# Nanobody mutations against a mycobacterial GreA/GreB domain protein

The target was a transcription elongation factor GreA/GreB C-terminal domain-containing protein from Mycobacterium.

Target sequence: MARHDPHAGDGRGAVPIAQAGMLLTIGYETGETETFLLGRRAGKDAGVKVYSTLSPLGHAIAGAKVGEQRVYSMPQGPEHRVTLIDAVPYTARLTA

Starting nanobody, numbered sequentially along the chain: DVQLVESGGGLVQPGGSLRLSCAASGRTFSDLSMGWFRQAPGKAREFVVAISWNGKITDAVSLEGRFTISRDNAKNTVYLQINSLRPEDTAVYYCASNFIADANPGMREGFYDYWGQGTLVTVSS

Computed backbone of the complex, before any changes:
């Protein structure tokens, strides 16, 4: 709906936020990226990798705006810094 | 919720063997993918081995097959058999689970939803 996306420099819509039901792309400090669906759903037919909001990465990234950096660590472990690169609603296929 | 409880850690001699257990409760065990990680102080949890809900096993190649995972769905338990123990295997070993992932369990610590408290394995030098 909103074609005004301010994070792209074209003042349309709100900045996308990582929330359940979104397909997220994050970047690690190593330059690697990962794409996954954020949610509580666990199922064989998701069609894509799913991180729940309970997982360390899912918990850390939930609520982030595109461009925002978040961190998580395991006890006594190093911090993992991730940047939210993209967040879009999860949809099935665009084309057949 | 899933609760995981590890046991079987202890002090062992180099070249020895040890079997760790992880009892799971709270959800249908046969739907879980289960993994083992280990952590030395100040390091990220290192992936050791995982077994998916359908029995597919993924292991860390660098560990040279010394670590074997198995599951017993009737007892809601996953096991880690560790053979030919070396001093560098000293770590706290953690059981982890994800509620139904694809057939290839994730190898990153940030993927797993539920974690046990850990059990310490010390290999004397």
């Amino acid at each position: 709906m909103a074609r005004h996306d301010p994070h792209a420099g074209d003042g349309r819509g709100a900045v996308p936020i990582a929330q359940a039901g979104m397909l997220l792309t994050i970047g690690y400090e190593t330059g690697e990226t990962e794409t996954f669906l954020l949610g509580r759903r666990a199922g064989k037919d998701a069609g894509v990798k799913v991180y729940s909001t309970l997982s360390p990465l899912g918990h850390a990234i939930a609520g982030a705006k595109v461009g925002e950096q978040r961190v998580y660590s395991m006890p006594q472990g190093p911090e993992h810094r991730v940047t939210l690169i993209d967040a879009v609603p999860y949809t099935a296929r665009l084309t057949a | 919720d899933v609760q995981l409880v590890e046991s079987g850690g202890g002090l062992v001699q180099p070249g020895g063997s040890l079997r760790l257990s992880c009892a799971a409760s709270g959800r249908t065990f046969s739907d879980l993918s289960m993994g083992w990680f280990r952590q030395a102080p100040g390091k990220a949890r290192e992936f050791v081995v995982a077994i998916s809900w359908n029995g597919k096993i993924t292991d860390a190649v660098s560990l040279e097959g010394r670590f074997t995972i198995s599951r017993d769905n009737a007892k809601n338990t996953v096991y880690l058999q560790i053979n030919s123990l070396r001093p560098e295997d000293t770590a706290v070993y953690y059981c982890a689970s994800n509620f139904i992932a694809d057939a290839n369990p994730g190898m990153r610590e940030g993927f797993y939803d539920y974690w046990g408290q850990g059990t310490l394995v010390t290999v004397s030098s």

All structures were computed, and every binding outcome is a prediction from a modeled interface, not a measurement.

## Step 1: Gly110Pro

Gly110Pro in the binder's CDR3 made predicted affinity fall sharply against the starting design, which remained the reference. Gly110 had formed a backbone-to-backbone hydrogen bond with target Leu57, and the mutant had no reliable binding pose. Proline lacks an amide hydrogen and restricts the backbone, either of which could have disrupted that pairing.

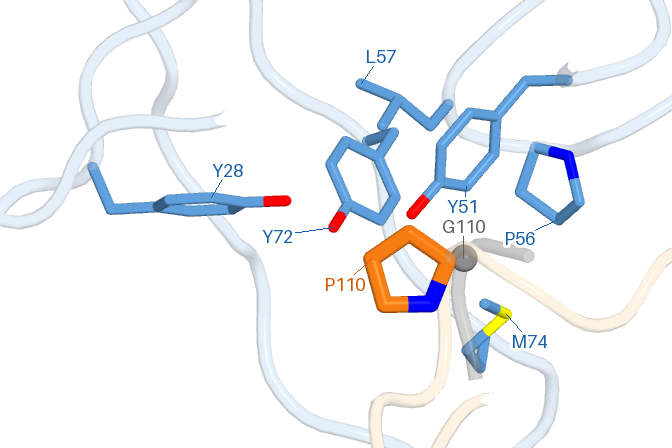
Gly110Pro is shown near target Tyr28, Pro56 and Leu57, with the old side chain gray, the new one orange and target residues blue. Dashes in these pictures mark polar contacts in a single prediction; only those that persist from model to model count as bonds in the text.

## Step 2: Tyr112Asn

Tyr112Asn in CDR3 was far inferior by the score and was dropped. The tyrosine had only grazed target Ser55 and Pro56, yet the mutant could not be placed with confidence. Such light contacts did not explain the loss; the ring may have supported the loop's own shape.

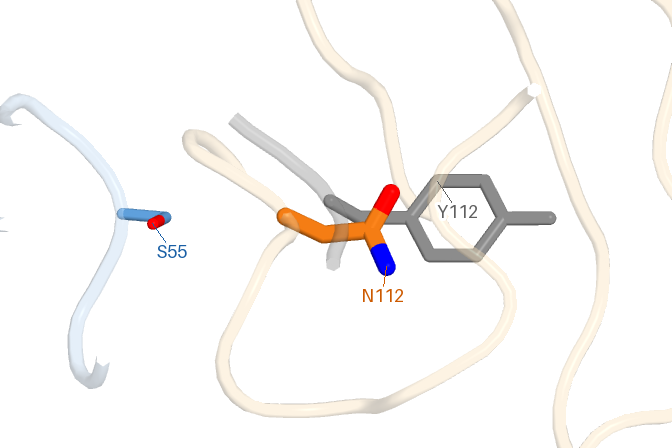
Tyr112Asn is shown beside target Ser55.

## Step 3: Asp113Tyr

With Asp113Tyr in CDR3, predicted affinity held about level, and the reference kept its aspartate. A hydrogen bond to target Ser52 gave way to ring packing against target Leu54 and Ser55. The new packing apparently offset the lost polar contact.

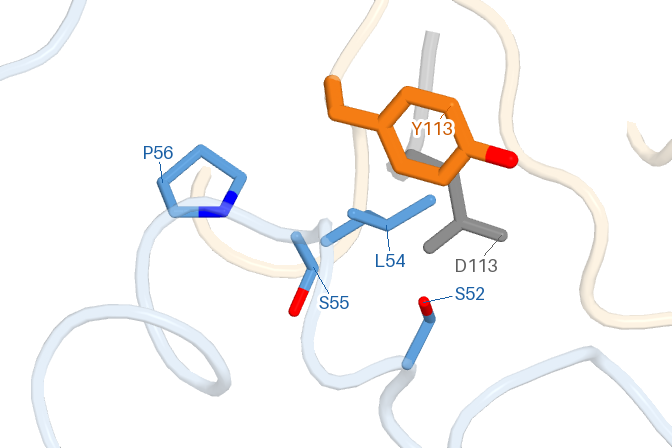
Asp113Tyr is shown with target Ser52, Leu54, Ser55 and Pro56.

## Step 4: Phe111Met

Predicted affinity fell steeply with Phe111Met, so this CDR3 mutation was set aside. Phe111 had rested against target Lys49 and Tyr51, whereas methionine yielded no dependable pose. Both side chains are hydrophobic, which suggested that the flat, rigid ring mattered too.

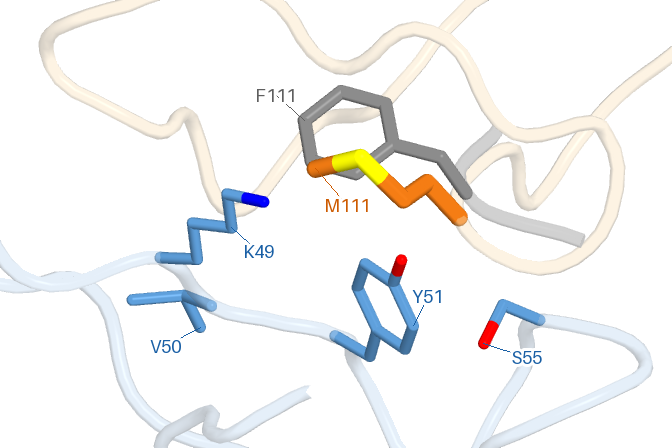
Phe111Met is shown near target Lys49, Val50 and Tyr51.

## Step 5: Ile100Val and Arg108Leu

The CDR3 pair Ile100Val and Arg108Leu was much inferior by the score and was discarded. Binder Ile100 had touched target Ala42, while binder Arg108 had lain against target Tyr28 and formed a salt bridge with target Glu32. No convincing complex emerged. Valine shortened one side chain and leucine removed the other's charge, but their effects could not be separated.

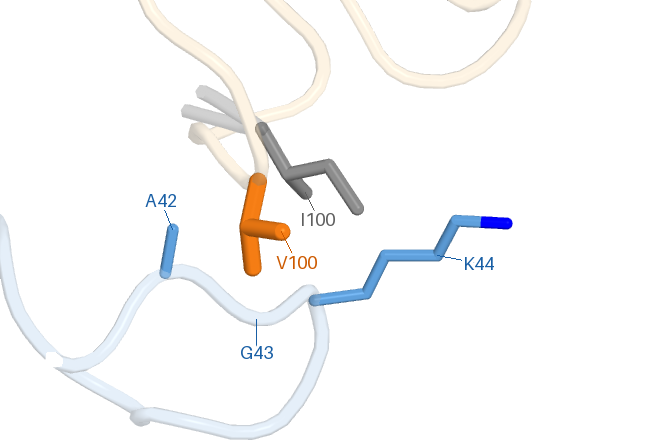
Ile100Val is shown near target Ala42, Gly43 and Lys44.

## Step 6: Glu109Pro

Glu109Pro in CDR3 brought a large fall in predicted affinity, leaving the reference unchanged. The glutamate had packed against target Met74 and hydrogen-bonded to target His80; with proline, the binder's placement became uncertain. Proline offers neither the reach nor the side-chain hydrogen bond, and may also have strained the loop.

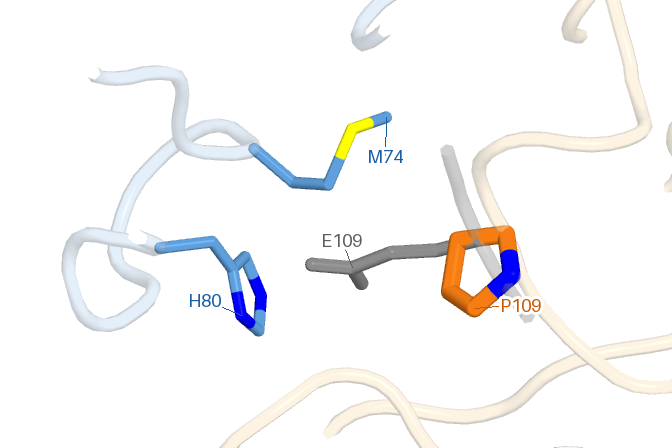
Glu109Pro is shown with target Met74 and His80.

## Step 7: Gly110Asp

Gly110Asp was also far inferior by the score and was not kept. No trustworthy pose replaced the one in which this glycine bonded to the backbone of target Leu57. Aspartate retains an amide hydrogen, so the likelier problem was fitting a side chain, here a charged one, where the two backbones met.

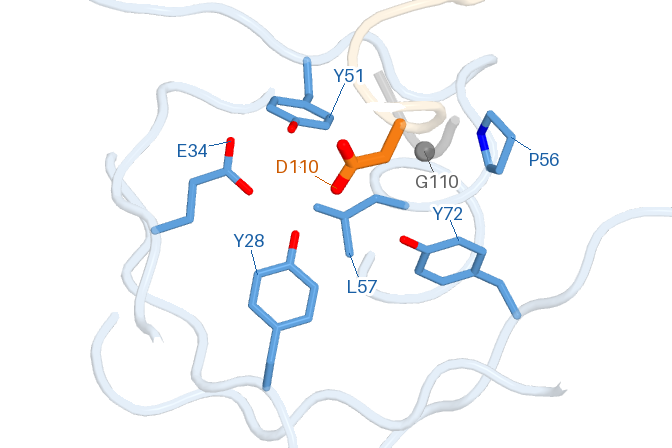
Gly110Asp is shown among target Tyr28, Tyr51, Pro56 and Leu57.

## Step 8: Glu109His

Under Glu109His, predicted affinity fell heavily, and the reference stood. The modeled complex was too uncertain to assign contacts. Histidine can form hydrogen bonds, but it probably could not reproduce the way the flexible, acidic glutamate lay along target Met74 and reached target His80.

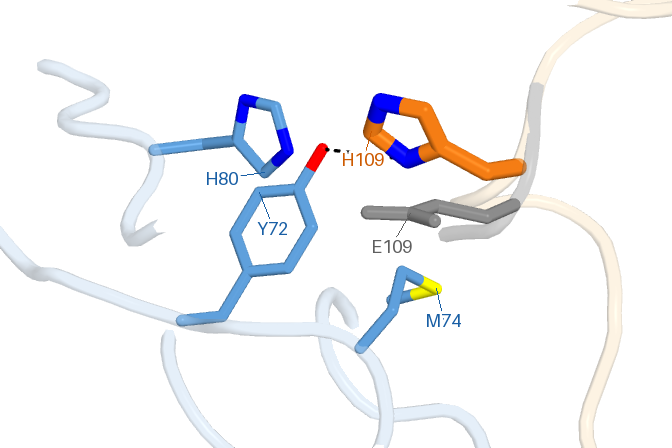
Glu109His is shown near target Tyr72, Met74 and His80.

## Step 9: Gly110Ile and Tyr114Phe

Together, Gly110Ile and Tyr114Phe in CDR3 were greatly inferior by the score, and neither was retained. The variant had no well-defined pose. Binder Tyr114 had made no consistent target contact, whereas Gly110 had held the backbone bond to target Leu57. Steps 1 and 7 made the bulky isoleucine the likelier cause, though it was not isolated.

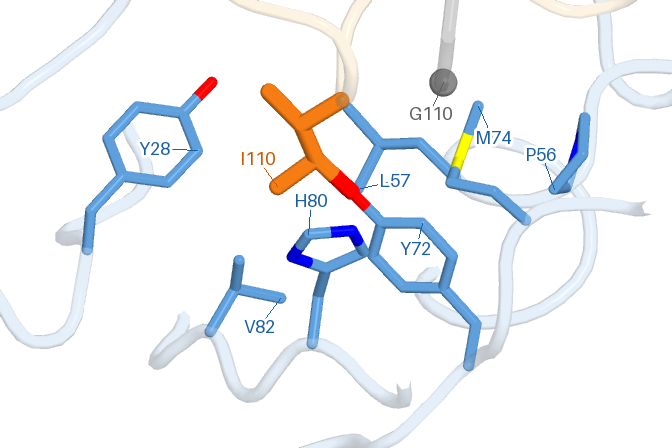
Gly110Ile is shown among target Tyr28, Pro56, Leu57 and Tyr72.

## Step 10: Ala101Phe

Ala101Phe in CDR3 made predicted affinity rise, and this variant became the reference. Alanine had made no lasting contact, but phenylalanine reached Gly43 in a target loop. Glycine leaves its backbone exposed, plausibly giving the ring a surface to lie on.

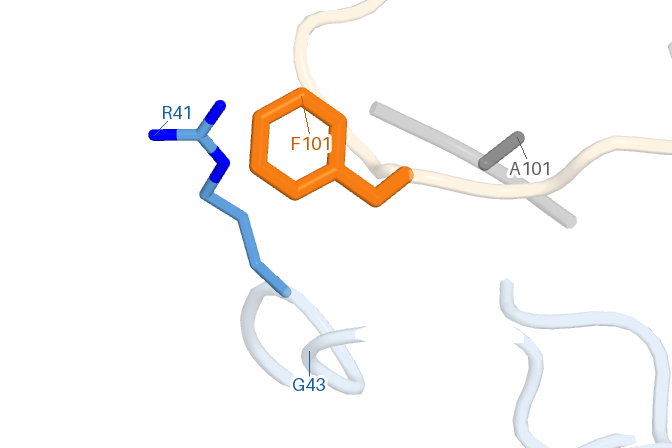
Ala101Phe is shown with target Arg41 and Gly43.

## Step 11: Phe111Asp

Phe111Asp was far inferior by the score to the new reference and was dropped. Replacing the ring that had leaned on target Lys49 and Tyr51 left no credible pose. A possible attraction to the lysine evidently did not compensate, consistent with the preference for an aromatic ring inferred in step 4.

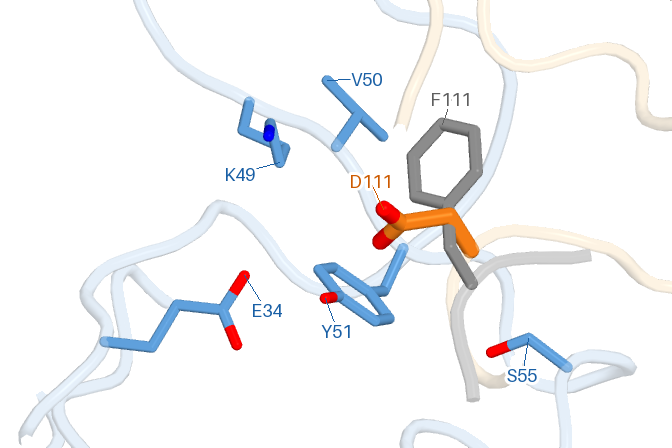
Phe111Asp is shown near target Glu34, Lys49 and Tyr51.

## Step 12: Trp53Pro and Pro105Ala

Predicted affinity rose with Trp53Pro in CDR2 and Pro105Ala in CDR3, and both were carried forward. In the reference, binder Trp53 had no persistent target contact, and the proline gained none. Binder Pro105 had just brushed target Lys49, while alanine settled against both Lys49 and Tyr51. Meanwhile, binder Phe101 lost its contact with target Gly43, and binder Phe111 lost its contact with target Lys49. Removing the proline at 105 may have let CDR3 reseat, but neither mutation could be credited alone.

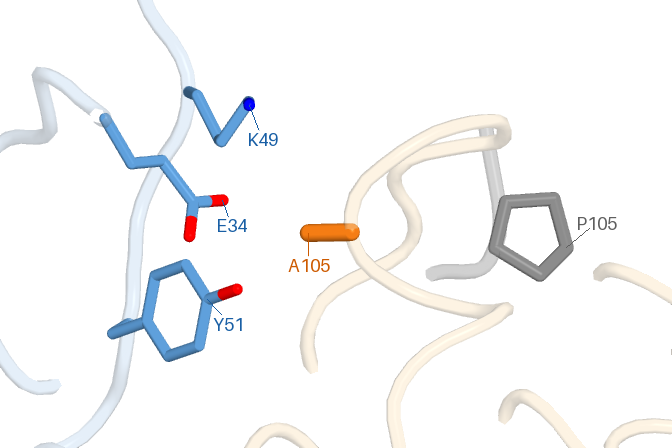
Pro105Ala is shown with target Glu34, Lys49 and Tyr51.

## Step 13: Ile100Phe

Ile100Phe was superior by the score and joined the reference. By then, binder Ile100 lay against target Arg41, Ala42, Val50 and Ser52. Phenylalanine kept those contacts and added target Gly43, so the broader ring probably filled the site better. The gain came despite the loss of a hydrogen bond from binder framework Gln39 to the backbone of target Gln76.

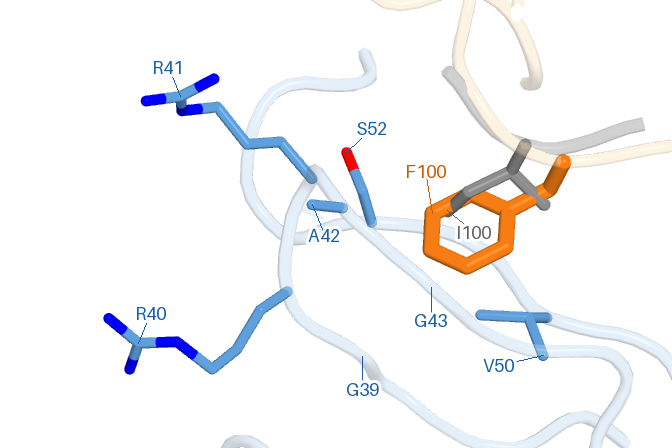
Ile100Phe is shown among target Arg41, Ala42, Gly43, Val50 and Ser52.

## Step 14: Tyr112Ala and Asp113Gln

Combining Tyr112Ala with Asp113Gln made predicted affinity fall a long way, and the reference was kept. Binder Asp113 had hydrogen-bonded to target Ser52 and the Ser55 backbone while touching Leu54; binder Tyr112 had only skimmed target Ser55 and Pro56. The variant's pose was unresolved. Steps 2 and 3 pointed toward the missing tyrosine, although glutamine may have contributed.

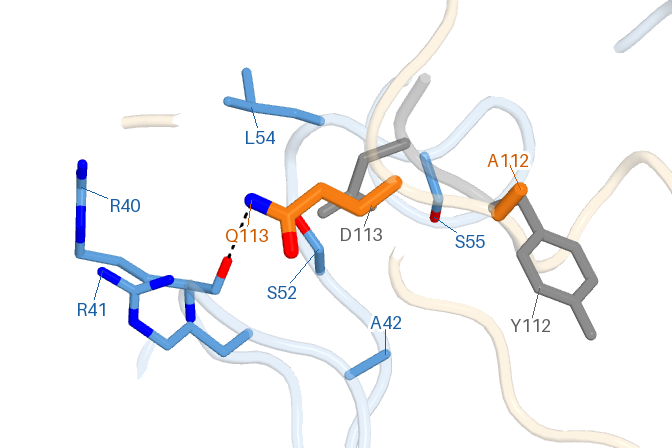
Tyr112Ala and Asp113Gln are shown near target Ser52, Leu54 and Ser55.

## Step 15: Phe99Lys and Phe100Thr

Phe99Lys with Phe100Thr in CDR3 proved much inferior by the score and was not adopted. Both rings had packed against target Arg41, and binder Phe100 had also covered target Ala42, Gly43, Val50 and Ser52. No reliable complex remained. Lysine could have repelled the arginine and threonine offered less surface, but the blame could not be divided.

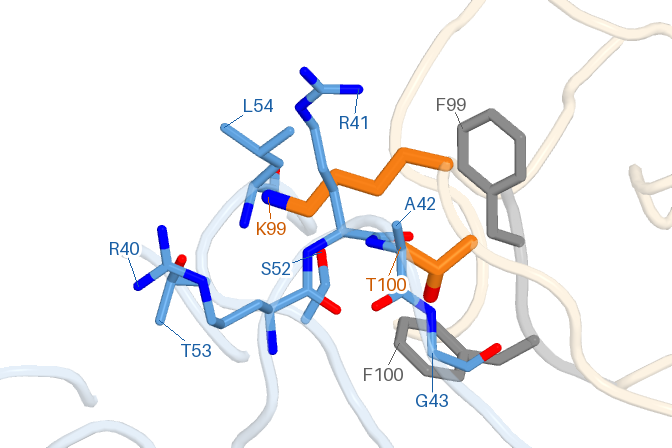
Phe99Lys and Phe100Thr are shown near target Arg41, Ala42, Gly43 and Ser52.

## Step 16: Tyr114Glu

A large fall in predicted affinity followed Tyr114Glu, so the tyrosine stayed. It had lightly touched target Arg41 and Leu54, whereas glutamate held no regular contact, even with the oppositely charged arginine. Binder Asp113 also lost its hydrogen bond to the backbone of target Ser55, suggesting that the ring had helped position its neighbor.

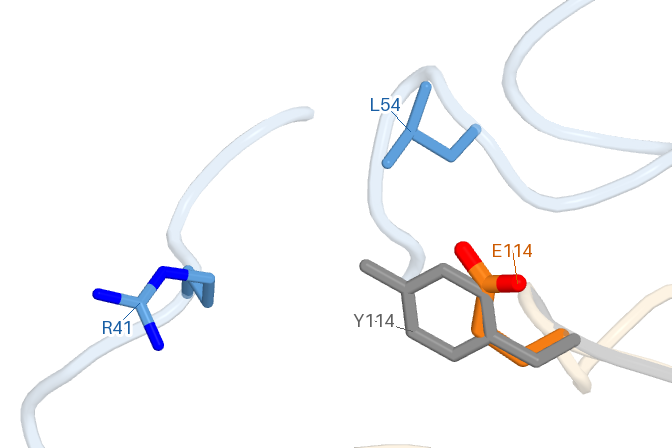
Tyr114Glu is shown with target Arg41 and Leu54.

## Step 17: Phe99Glu and Arg108Tyr

Phe99Glu plus Arg108Tyr was far inferior by the score, and the reference was unchanged. Binder Phe99 had rested on target Arg41, and binder Arg108 had packed against target Tyr28 while forming salt bridges with Glu32 and Glu34. The variant could not be confidently positioned. Tyrosine cannot form those bridges and glutamate lacks a ring, so either loss could have been responsible.

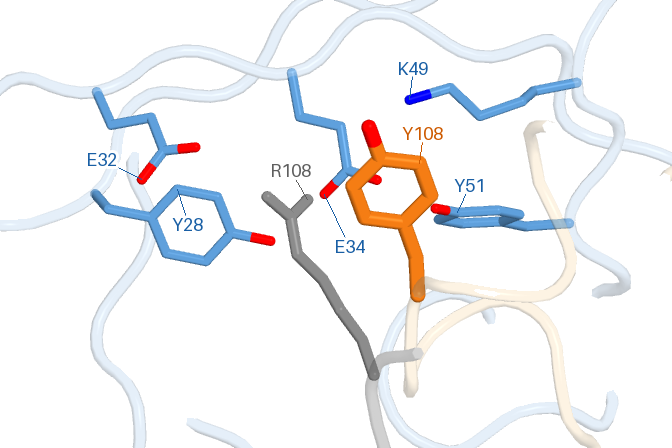
Arg108Tyr is shown among target Tyr28, Glu32 and Glu34.

## The best design and what the target favored

The best design came from step 13 and carried Trp53Pro, Ile100Phe, Ala101Phe and Pro105Ala. It was far superior to the start by the score, with a confidently modeled interface.

Final sequence: DVQLVESGGGLVQPGGSLRLSCAASGRTFSDLSMGWFRQAPGKAREFVVAISPNGKITDAVSLEGRFTISRDNAKNTVYLQINSLRPEDTAVYYCASNFFFDANAGMREGFYDYWGQGTLVTVSS

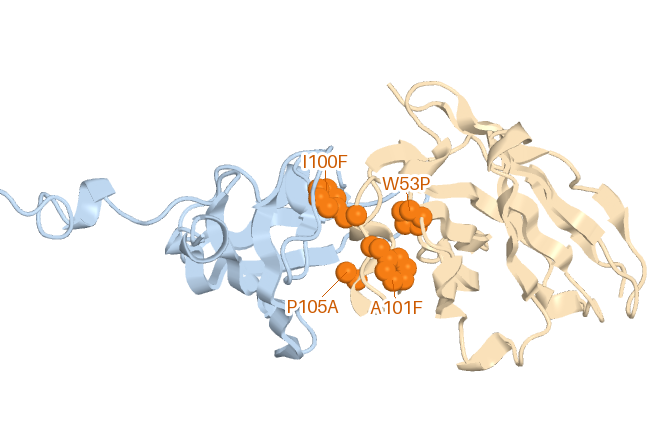
The whole final complex is shown with the target pale blue, the binder pale orange and the mutated side chains as orange spheres.

The predictions favored an interface carried mainly by CDR3. Its core was an acidic Glu109 against target Met74 and His80, a side-chain-free Gly110 bonded to the backbone of target Leu57, and an aromatic Phe111 on target Tyr51. Binder Arg108 supplied positive charge to target Glu32 and Glu34, though it was never mutated alone. Framework Gln39, Ala44, Arg45 and Trp115, all untested, met the target loop from Met74 to Pro78.

Around target Arg41 to Gly43, the predictions favored aromatic bulk: phenylalanine helped at binder positions 100 and 101, although the direct contact from 101 did not persist, and Phe99 lay against the arginine. A small Ala105 fitted against target Lys49 and Tyr51, with its benefit inseparable from Trp53Pro. Binder position 113 accepted either aspartate or tyrosine in the starting design.

The predictions argued against adding a side chain at binder position 110, replacing Glu109, or removing the rings at 111, 112 and 114, even where those rings made little contact with the target.